An antibody Fv against a bacterial phosphoribosyl transferase domain protein

The starting design was an antibody Fv set against the helices, strands and loops of a bacterial phosphoribosyl transferase domain protein. Structures and outcomes alike were computed, with no assay behind them.

Target sequence: MVSRGGRPDLAGDALRDVHTPTLLIVGGRDELVLELNRQAQAAIPAVCELAVVPGATHLFEEPGTLERAATLARDWFLEHLVNRP

Starting design: VH: QVQLQQSGPELVRPGVSVKISCKGSGYTLISGSMHWVKQSHAESLEWIGVISRNGAFINYNQKFKDKATMTVDISSSTAYLELARLTSEDSAIYYCAREKGFSPWLAYWGQGTLVTVSS VL: DIVMTQTPKFLLVSAGDKVTITCKASQSIFRSVTWYQQKPGQSPKLLIYYASRRHTGVPDRFTGSGYGTDFTFTISTVQAEDLAVYFCQQVFEYPFTFGGGTKVEIK

Here is the predicted structure of the unmutated complex.
């Protein structure tokens, strides 16, 4: 599972039921969303990584930031899909 | 155990190019990008840039954009830094360093490659 | 580019002393600062990331704190093996930039 600039914290207690490896991608300039994603990361029992994209705001419109997010997502899927039976 | 092994020291004359290698081993689950760092003296570290595992993402410090070229060879788990048209200002120790997971914290460092440009 | 102003440049201390090093960023970087230790003849070693999080295997005497522009790195009870140069680095936006380093010597 991959989230970009999301609000996984809104799932509340349902985060305890996330058992799929999860990548949370957040822009480094998106301070409030970053803090909320760190709280969500702590609540997810599965493997959960937080990737911070330098220079990116919430919409990832800055040069190169969307490309970086896409590369992170692709690398995450390749790493976790290869390990599935 | 993650290890980064760099190529050996280079002593060269001005005007030539050098290519430094950084071979990774001991990891199969680390997806982090490779960074390159220049150390001109004990209290001077400069970030050169970052290259993703497969080379699809590259960002250079503009200071080094015309000096340095980063490449990767996925099949050999080796990253490369090429330094062009060397001058005495390029004499330094060059490090490769790998991210911790998917974040820009540099957890794994090569041993450094000394480049000396003699006049 | 974000300038990281690191102070002091040099510390001479006795074993058991508290060491405090500061970095000031030229703009807010939230918590996007890392701290490295470089012992003589060695590569840099990650100690602290995200301002206050200790890397695996780093002893408890090494701590970091701060938010925004002002960051502090502390060695609570310095030991002889802590002789090194210490660097902060911002990882908030490209290009990443380092502080000027603090040489810590133990007498």
């Amino acid at each position: 599972m991959v989230s970009r600039g999301g609000r996984p914290d809104l799932a509340g207690d349902a985060l305890r039921d996330v058992h799929t490896p999860t990548l949370l991608i957040v822009g480094g300039r998106d301070e409030l969303v970053l803090e909320l994603n760190r709280q969500a990361q702590a609540a997810i029992p599965a493997v959960c990584e937080l990737a911070v994209v330098p220079g990116a705001t919430h919409l990832f419109e800055e040069p190169g930031t969307l490309e970086r997010a896409a590369t992170l997502a692709r690398d995450w899927f390749l790493e976790h899909l290869v390990n599935r039976p | 155990q993650v290890q980064l092994q760099q190529s050996g020291p280079e002593l060269v004359r001005p005007g030539v190019s050098v290519k430094i290698s950084c071979k990774g081993s001991g990891y199969t689950l680390i997806s982090g990008s490779m960074h390159w760092v220049k150390q001109s003296h004990a209290e001077s570290l400069e970030w050169i840039g970052v290259i993703s595992r497969n080379g699809a993402f590259i960002n250079y410090n503009q200071k080094f954009k015309d000096k340095a070229t980063m490449t990767v060879d996925i099949s050999s788990s080796t990253a490369y830094l090429e330094l062009a048209r060397l001058t005495s200002e390029d004499s330094a120790i060059y490090y490769c360093a790998r991210e911790k997971g998917f974040s820009p914290w540099l957890a794994y460092w090569g041993q450094g490659t000394l480049v000396t440009v003699s006049s | 580019d974000i300038v990281m102003t690191q102070t002091p440049k040099f510390l001479l201390v006795s074993a058991g002393d508290k060491v405090t090093i500061t970095c000031k960023a030229s703009q807010s970087i939230f918590r996007s600062v890392t701290w490295y230790q470089q012992k003589p003849g060695q590569s840099p070693k990650l100690l602290i990331y995200y301002a206050s999080r200790r890397h695996t295997g780093v002893p408890d005497r090494f701590t970091g704190s701060g938010y925004g522009t002002d960051f502090t790195f502390t060695i609570s009870t310095v030991q002889a093996e802590d002789l090194a140069v210490y660097f902060c680095q911002q990882v908030f936006e490209y290009p990443f930039t380092f502080g000027g380093g603090t040489k810590v010597e133990i007498k």

Binder residues carry H: or L: for the heavy or light chain, target residues have no prefix, and numbering runs sequentially along each chain. H:F102, in CDR-H3, lay against a largely hydrophobic patch around L23, L72 and W76, while H:E99 paired with R68 and H:R53 with D75. The light chain covered R29, E31, R38 and P54. Each step was built on the best design so far, called the reference.

Step 1 combined H:F102Y with L:F30N in CDR-L1. H:F102 had rested on L23, E49, A51, L72 and W76, and L:F30 on R29 and E31. Next to the reference, the variant was predicted to bind about equally well, and it was set aside. The tyrosine kept the patch apart from L23, and the asparagine retained only E31. Preserving the heavy-chain ring probably preserved most of the packing.

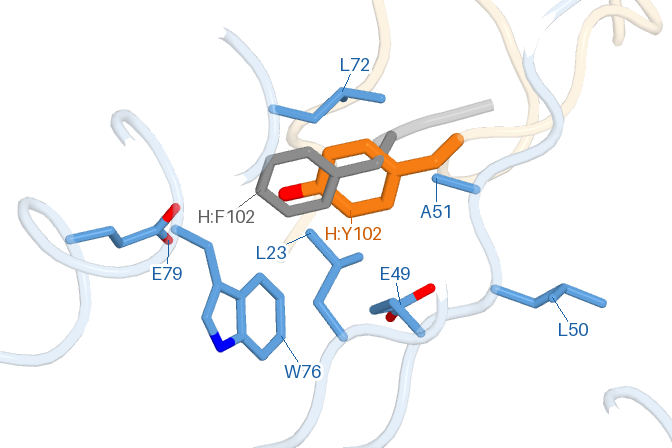
H:F102Y near L23, L72 and W76, with the old side chain gray, the new one orange and target residues blue. Here and below, any dashes link polar atoms that lie close in one sampled model; the text follows the consensus of the predictions, so the two can differ.

Step 2 paired H:L29S in CDR-H1 with L:R31D in CDR-L1. The leucine had no consistent contact, and the arginine formed a salt bridge with E35. With both made, the predicted interaction strengthened, and this became the reference. H:S29 hydrogen-bonded to E79 and L:D31 paired with R38, although H:S103 lost its bond to the L50 backbone. Either mutation could be responsible: one supplied a polar partner, and the other put an acid where a positive charge had sat near R38.

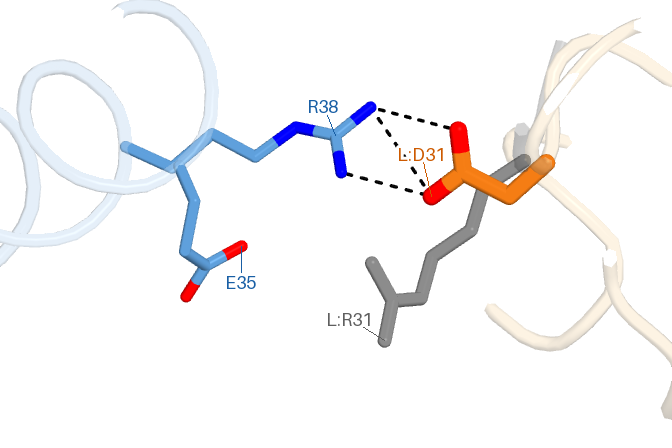
L:R31D with E35 and R38.

Step 3 introduced H:I30R in CDR-H1 and L:E93I in CDR-L3. H:I30 had packed against L78 and E79, and L:E93 had paired with R29. The modelled interface bound worse. The arginine only grazed its surroundings, and the isoleucine settled against G55. Lost packing, the lost salt bridge or both could explain the decline.

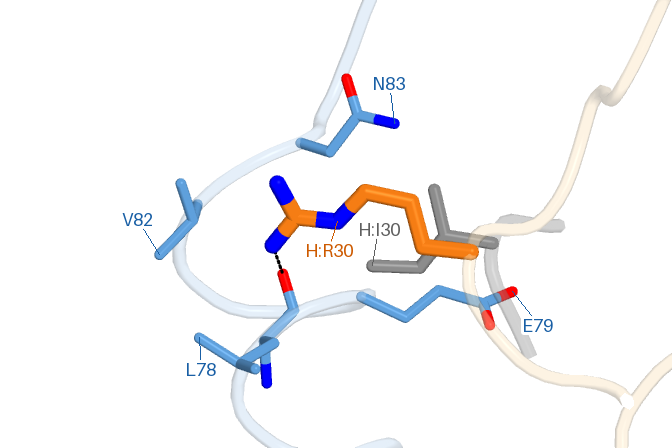
H:I30R with L78, E79 and N83.

Step 4 made H:A56G in CDR-H2 and L:F96L in CDR-L3. The alanine had brushed E67, T71 and R74, while the phenylalanine lay against P54. The variant was predicted to bind worse than the reference. The leucine made no lasting contact, and the glycine remained marginal. Aromatic rings pack well on proline, so losing that contact is a plausible cause, though a more flexible CDR-H2 may have contributed.

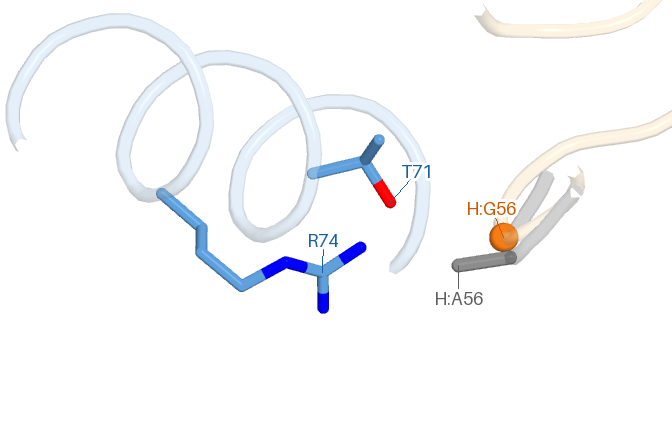
H:A56G with T71 and R74.

Step 5 tried H:F102W with L:Y50V in CDR-L2. H:F102 occupied its patch, now including D75, and L:Y50 leaned on R38. The computed interaction was essentially preserved. Tryptophan kept the patch except for A51, while valine scarcely reached R38. The patch seemed to have room for a larger ring.

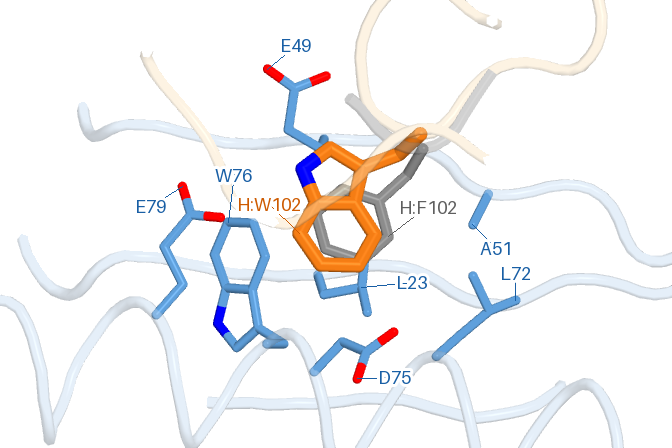
H:F102W with L23, L72, D75 and W76.

Step 6 was H:A56W alone, replacing the alanine that skimmed E67, T71 and R74. The interface was predicted to bind no differently. The indole lay against R74, and H:F102 lost touch with D75. Position 56 apparently had space for bulk but gained little from it.

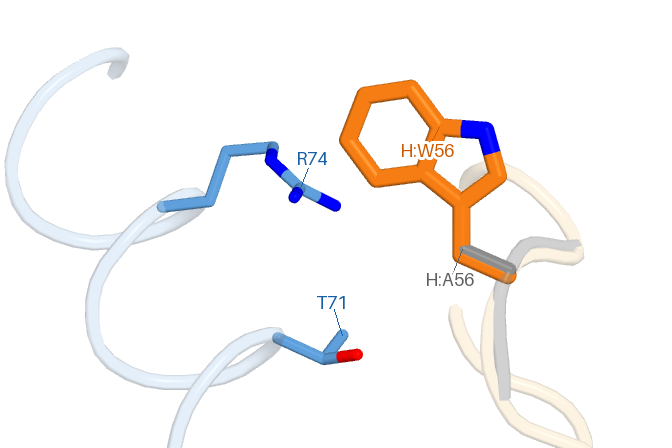
H:A56W with T71 and R74.

Step 7 made H:S33R in CDR-H1, where the serine had hydrogen-bonded to R68. Predicted binding was far worse than for the reference. No reliable arrangement of the complex emerged, so there were no new contacts to read. A long, positive side chain probably crowded and repelled R68, which was also the partner of H:E99.

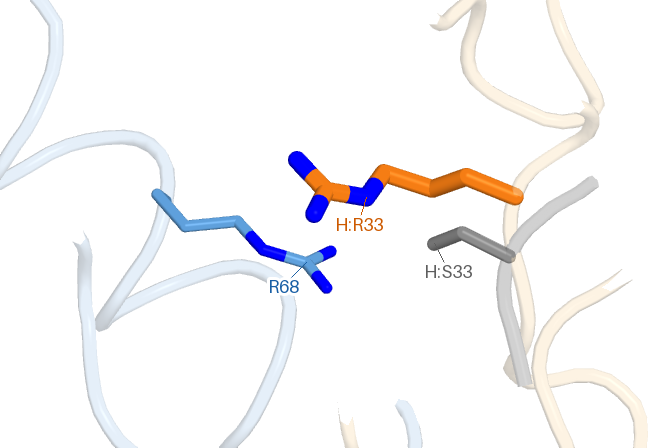
H:S33R with R68.

Step 8 combined H:A56L with L:R53H in CDR-L2. The alanine had only glancing contacts, and L:R53 sat close to the similarly charged R38. With these mutations, the modelled interaction stayed about the same. Leucine packed against R74, and histidine had no persistent partner. Removing the like charge brought no evident benefit, suggesting that any repulsion was mild.

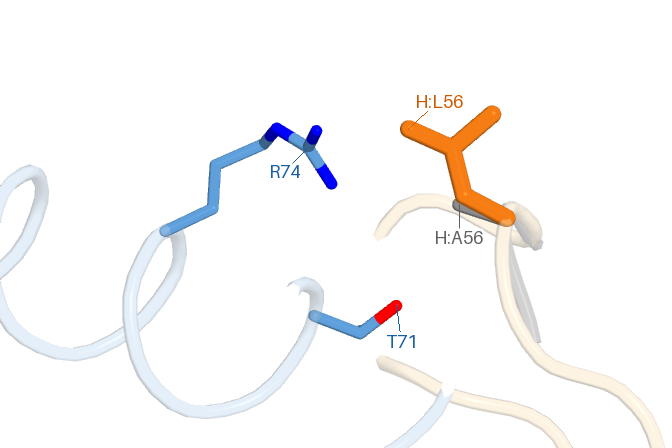
H:A56L with T71 and R74.

Step 9 tested L:Y50S, removing the ring that rested on R38. The computed interface bound no differently. Serine did not hold any contact, and L:R53 was no longer close to R38. Together with the earlier valine, this suggested that the ring was dispensable.

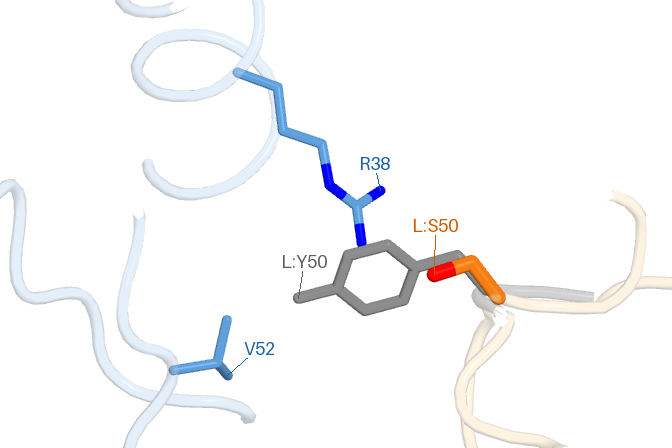
L:Y50S with R38 and V52.

Step 10 paired H:S29R with L:F92N in CDR-L3. The serine had bonded to E79, while L:F92 packed on R29 and made a backbone hydrogen bond with G55. The variant was expected to bind far worse than the reference, and its placement on the target was uncertain. Arginine may have been too long for position 29, or losing the ring may have unsettled CDR-L3; the pair could not distinguish these explanations.

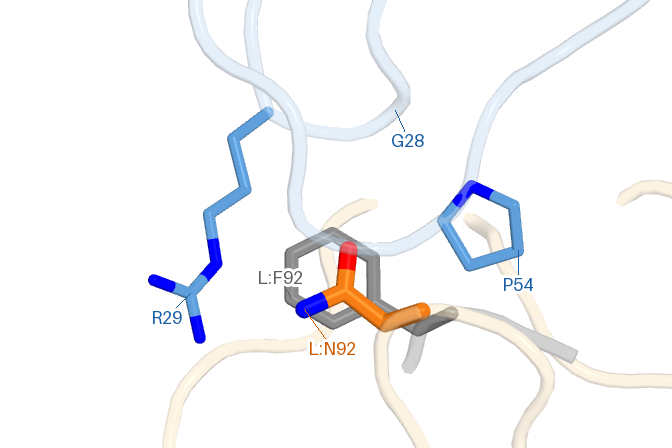
L:F92N with G28, R29 and P54.

Step 11 made H:F57E in CDR-H2, where the ring had covered E67, R68 and T71. The predicted interaction was preserved. Glutamate formed a salt bridge with R68 and hydrogen bonds to its backbone and to T71, while H:F102 lost E49 and A51. The polar gains may simply have balanced the lost packing.

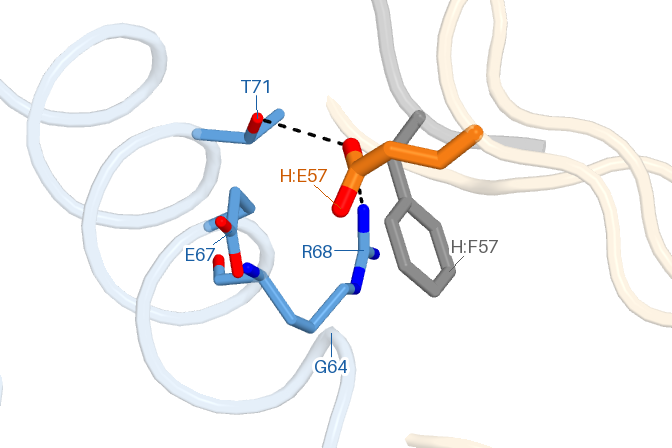
H:F57E with E67, R68 and T71.

Step 12 introduced L:F30E and L:Y50F. The old rings had lain against R29 and E31, and against R38, respectively. The interface was predicted to bind far worse, and no dependable model of the complex resulted. Since position 50 had tolerated more drastic substitutions, the likelier cause was placing an acid beside E31.

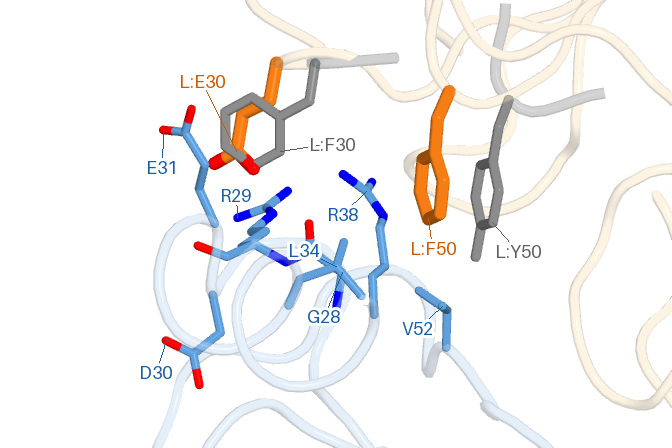
L:F30E and L:Y50F with R29, D30, E31 and R38.

Step 13 was L:Y94T in CDR-L3, replacing a tyrosine that packed against P54. Next to the reference, predicted binding fell sharply, and the Fv could not be placed with confidence. As the only mutation, it marked this tyrosine as important, probably because a short, branched threonine could not cover the proline as a ring did.

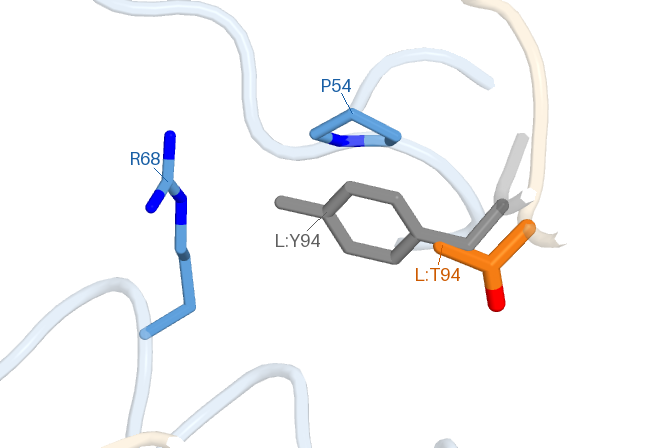
L:Y94T with P54 and R68.

Step 14 combined H:F57L and L:F30W. H:F57 had packed on E67, R68 and T71, and L:F30 on R29 and E31. The computed interaction was severely undermined, leaving no trustworthy contacts to inspect. Both positions had given up their rings before without evident cost, so the shape of a replacement, perhaps the bulk of tryptophan, may have been at fault.

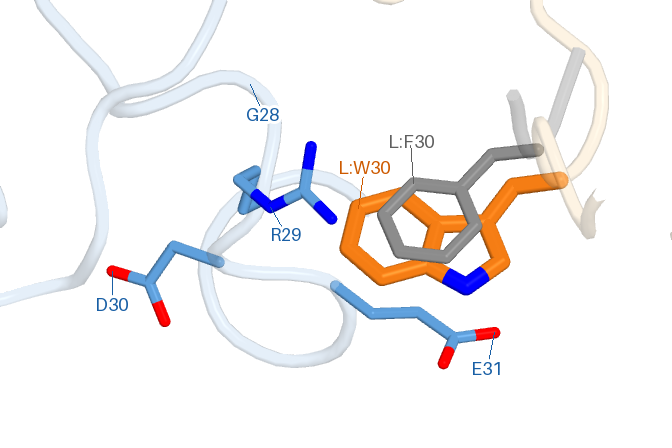
L:F30W with G28, R29, D30 and E31.

Step 15 made H:N54D in CDR-H2, where the asparagine only just reached R74. The modelled interface bound better, and this became the reference. Aspartate formed a salt bridge with R74, although H:R53 now also lay near that arginine. Adding a complementary charge with almost no change in shape probably accounted for the gain.

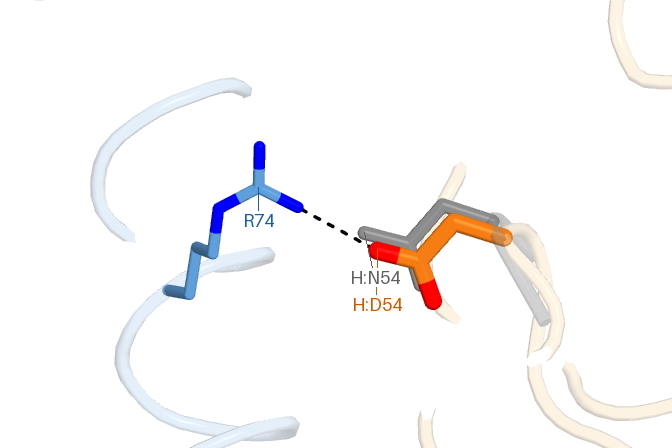
H:N54D with R74.

Step 16 applied H:F102Y and L:F30N to the new reference, in which H:F102 occupied the L23, L72 and W76 patch and L:F30 touched R29 and E31. The variant was predicted to bind about equally well and was not retained. The tyrosine now hydrogen-bonded to E79 and to the backbone of D75 and W76, while the asparagine bonded to E31 but lost R29. The new bonds gave no net advantage, possibly because that loss offset them.

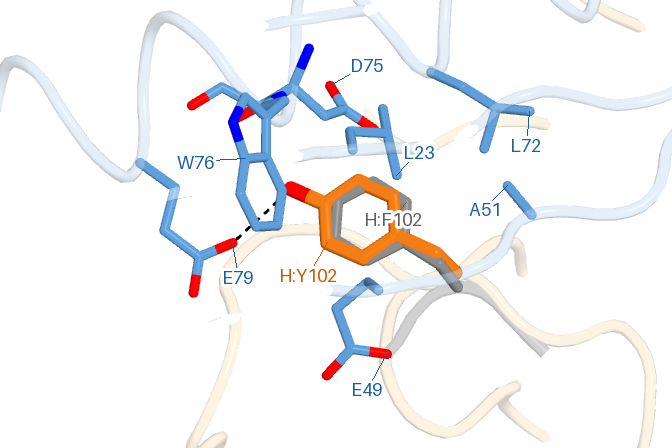
H:F102Y with L72, D75, W76 and E79.

Step 17 paired H:F57Y with L:F96P. H:F57 had rested on R68 and T71, and L:F96 on P54. With both made, the predicted interaction weakened. The tyrosine kept its contacts and added E67, whereas the proline had no stable partner. Both variants lacking the L:F96 ring had now fared worse, implicating it, although neither changed it alone.

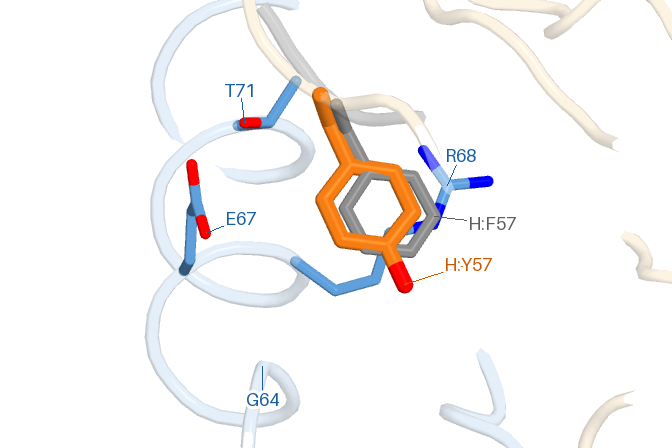
H:F57Y with E67, R68 and T71.

Step 18 combined H:S33A with H:F102Y. The serine had hydrogen-bonded to R68, and the phenylalanine sat on its hydrophobic patch. The computed interface bound better, and this became the reference. Alanine only brushed R68, while tyrosine again bonded to E79 and the backbone of D75 and W76. H:S31 and H:R53 also made additional contacts with D75. The tyrosine may have paid off with L:F30 intact, or alanine may have eased the fit near R68, but neither was tested alone.

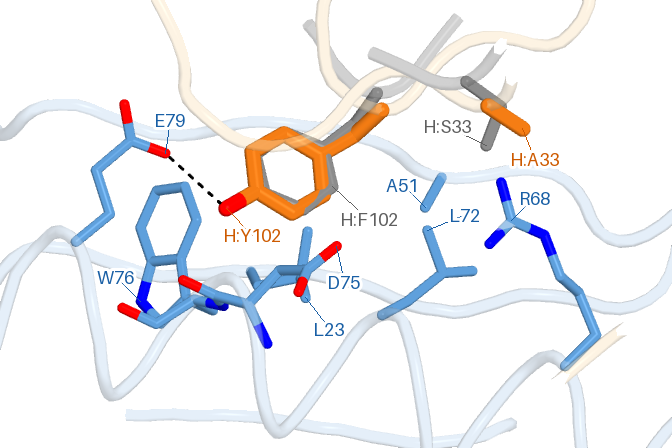
H:F102Y and H:S33A with R68, D75, W76 and E79.

That design was the best overall, carrying H:L29S, H:S33A, H:N54D, H:F102Y and L:R31D. It was predicted to bind far better than the start, with moderate confidence in the modelled interface.

Final design: VH: QVQLQQSGPELVRPGVSVKISCKGSGYTSISGAMHWVKQSHAESLEWIGVISRDGAFINYNQKFKDKATMTVDISSSTAYLELARLTSEDSAIYYCAREKGYSPWLAYWGQGTLVTVSS VL: DIVMTQTPKFLLVSAGDKVTITCKASQSIFDSVTWYQQKPGQSPKLLIYYASRRHTGVPDRFTGSGYGTDFTFTISTVQAEDLAVYFCQQVFEYPFTFGGGTKVEIK

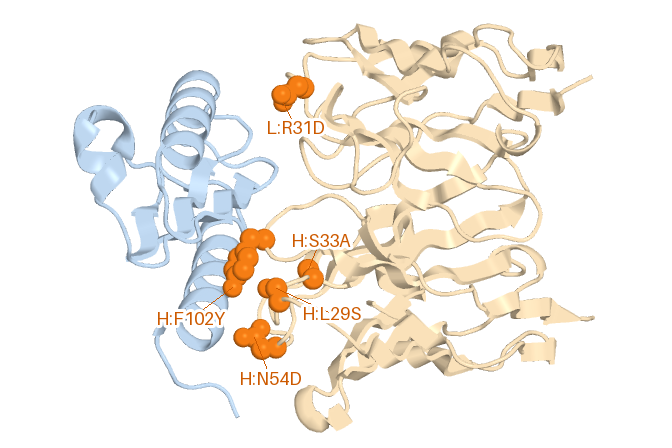
The whole final complex, with the target pale blue, the binder pale orange and side chains that differ from the start as orange spheres.

Against this target, the predictions favor aromatic packing surrounded by well-matched charges. The L23, L72 and W76 patch took any of the aromatic residues tried at H:102, with tyrosine also able to reach E79. P54 appears to want rings at L:Y94 and, less certainly, L:F96. Acids suit the target's arginines: H:D54 at R74 has the clearest support, alongside L:D31 at R38, L:E93 at R29 and H:E99 at R68. H:R53 complements D75, and a small polar residue at H:29 suits E79.

The predictions favor keeping H:33 small and, on evidence from paired mutations, retaining H:I30 and L:F92 and avoiding an acid or tryptophan at L:30. Arginine fared badly at each CDR-H1 position where it was tried. Extra bulk at H:56 and changes at L:50 or L:53 offered no predicted gain, and new contacts alone did not guarantee one.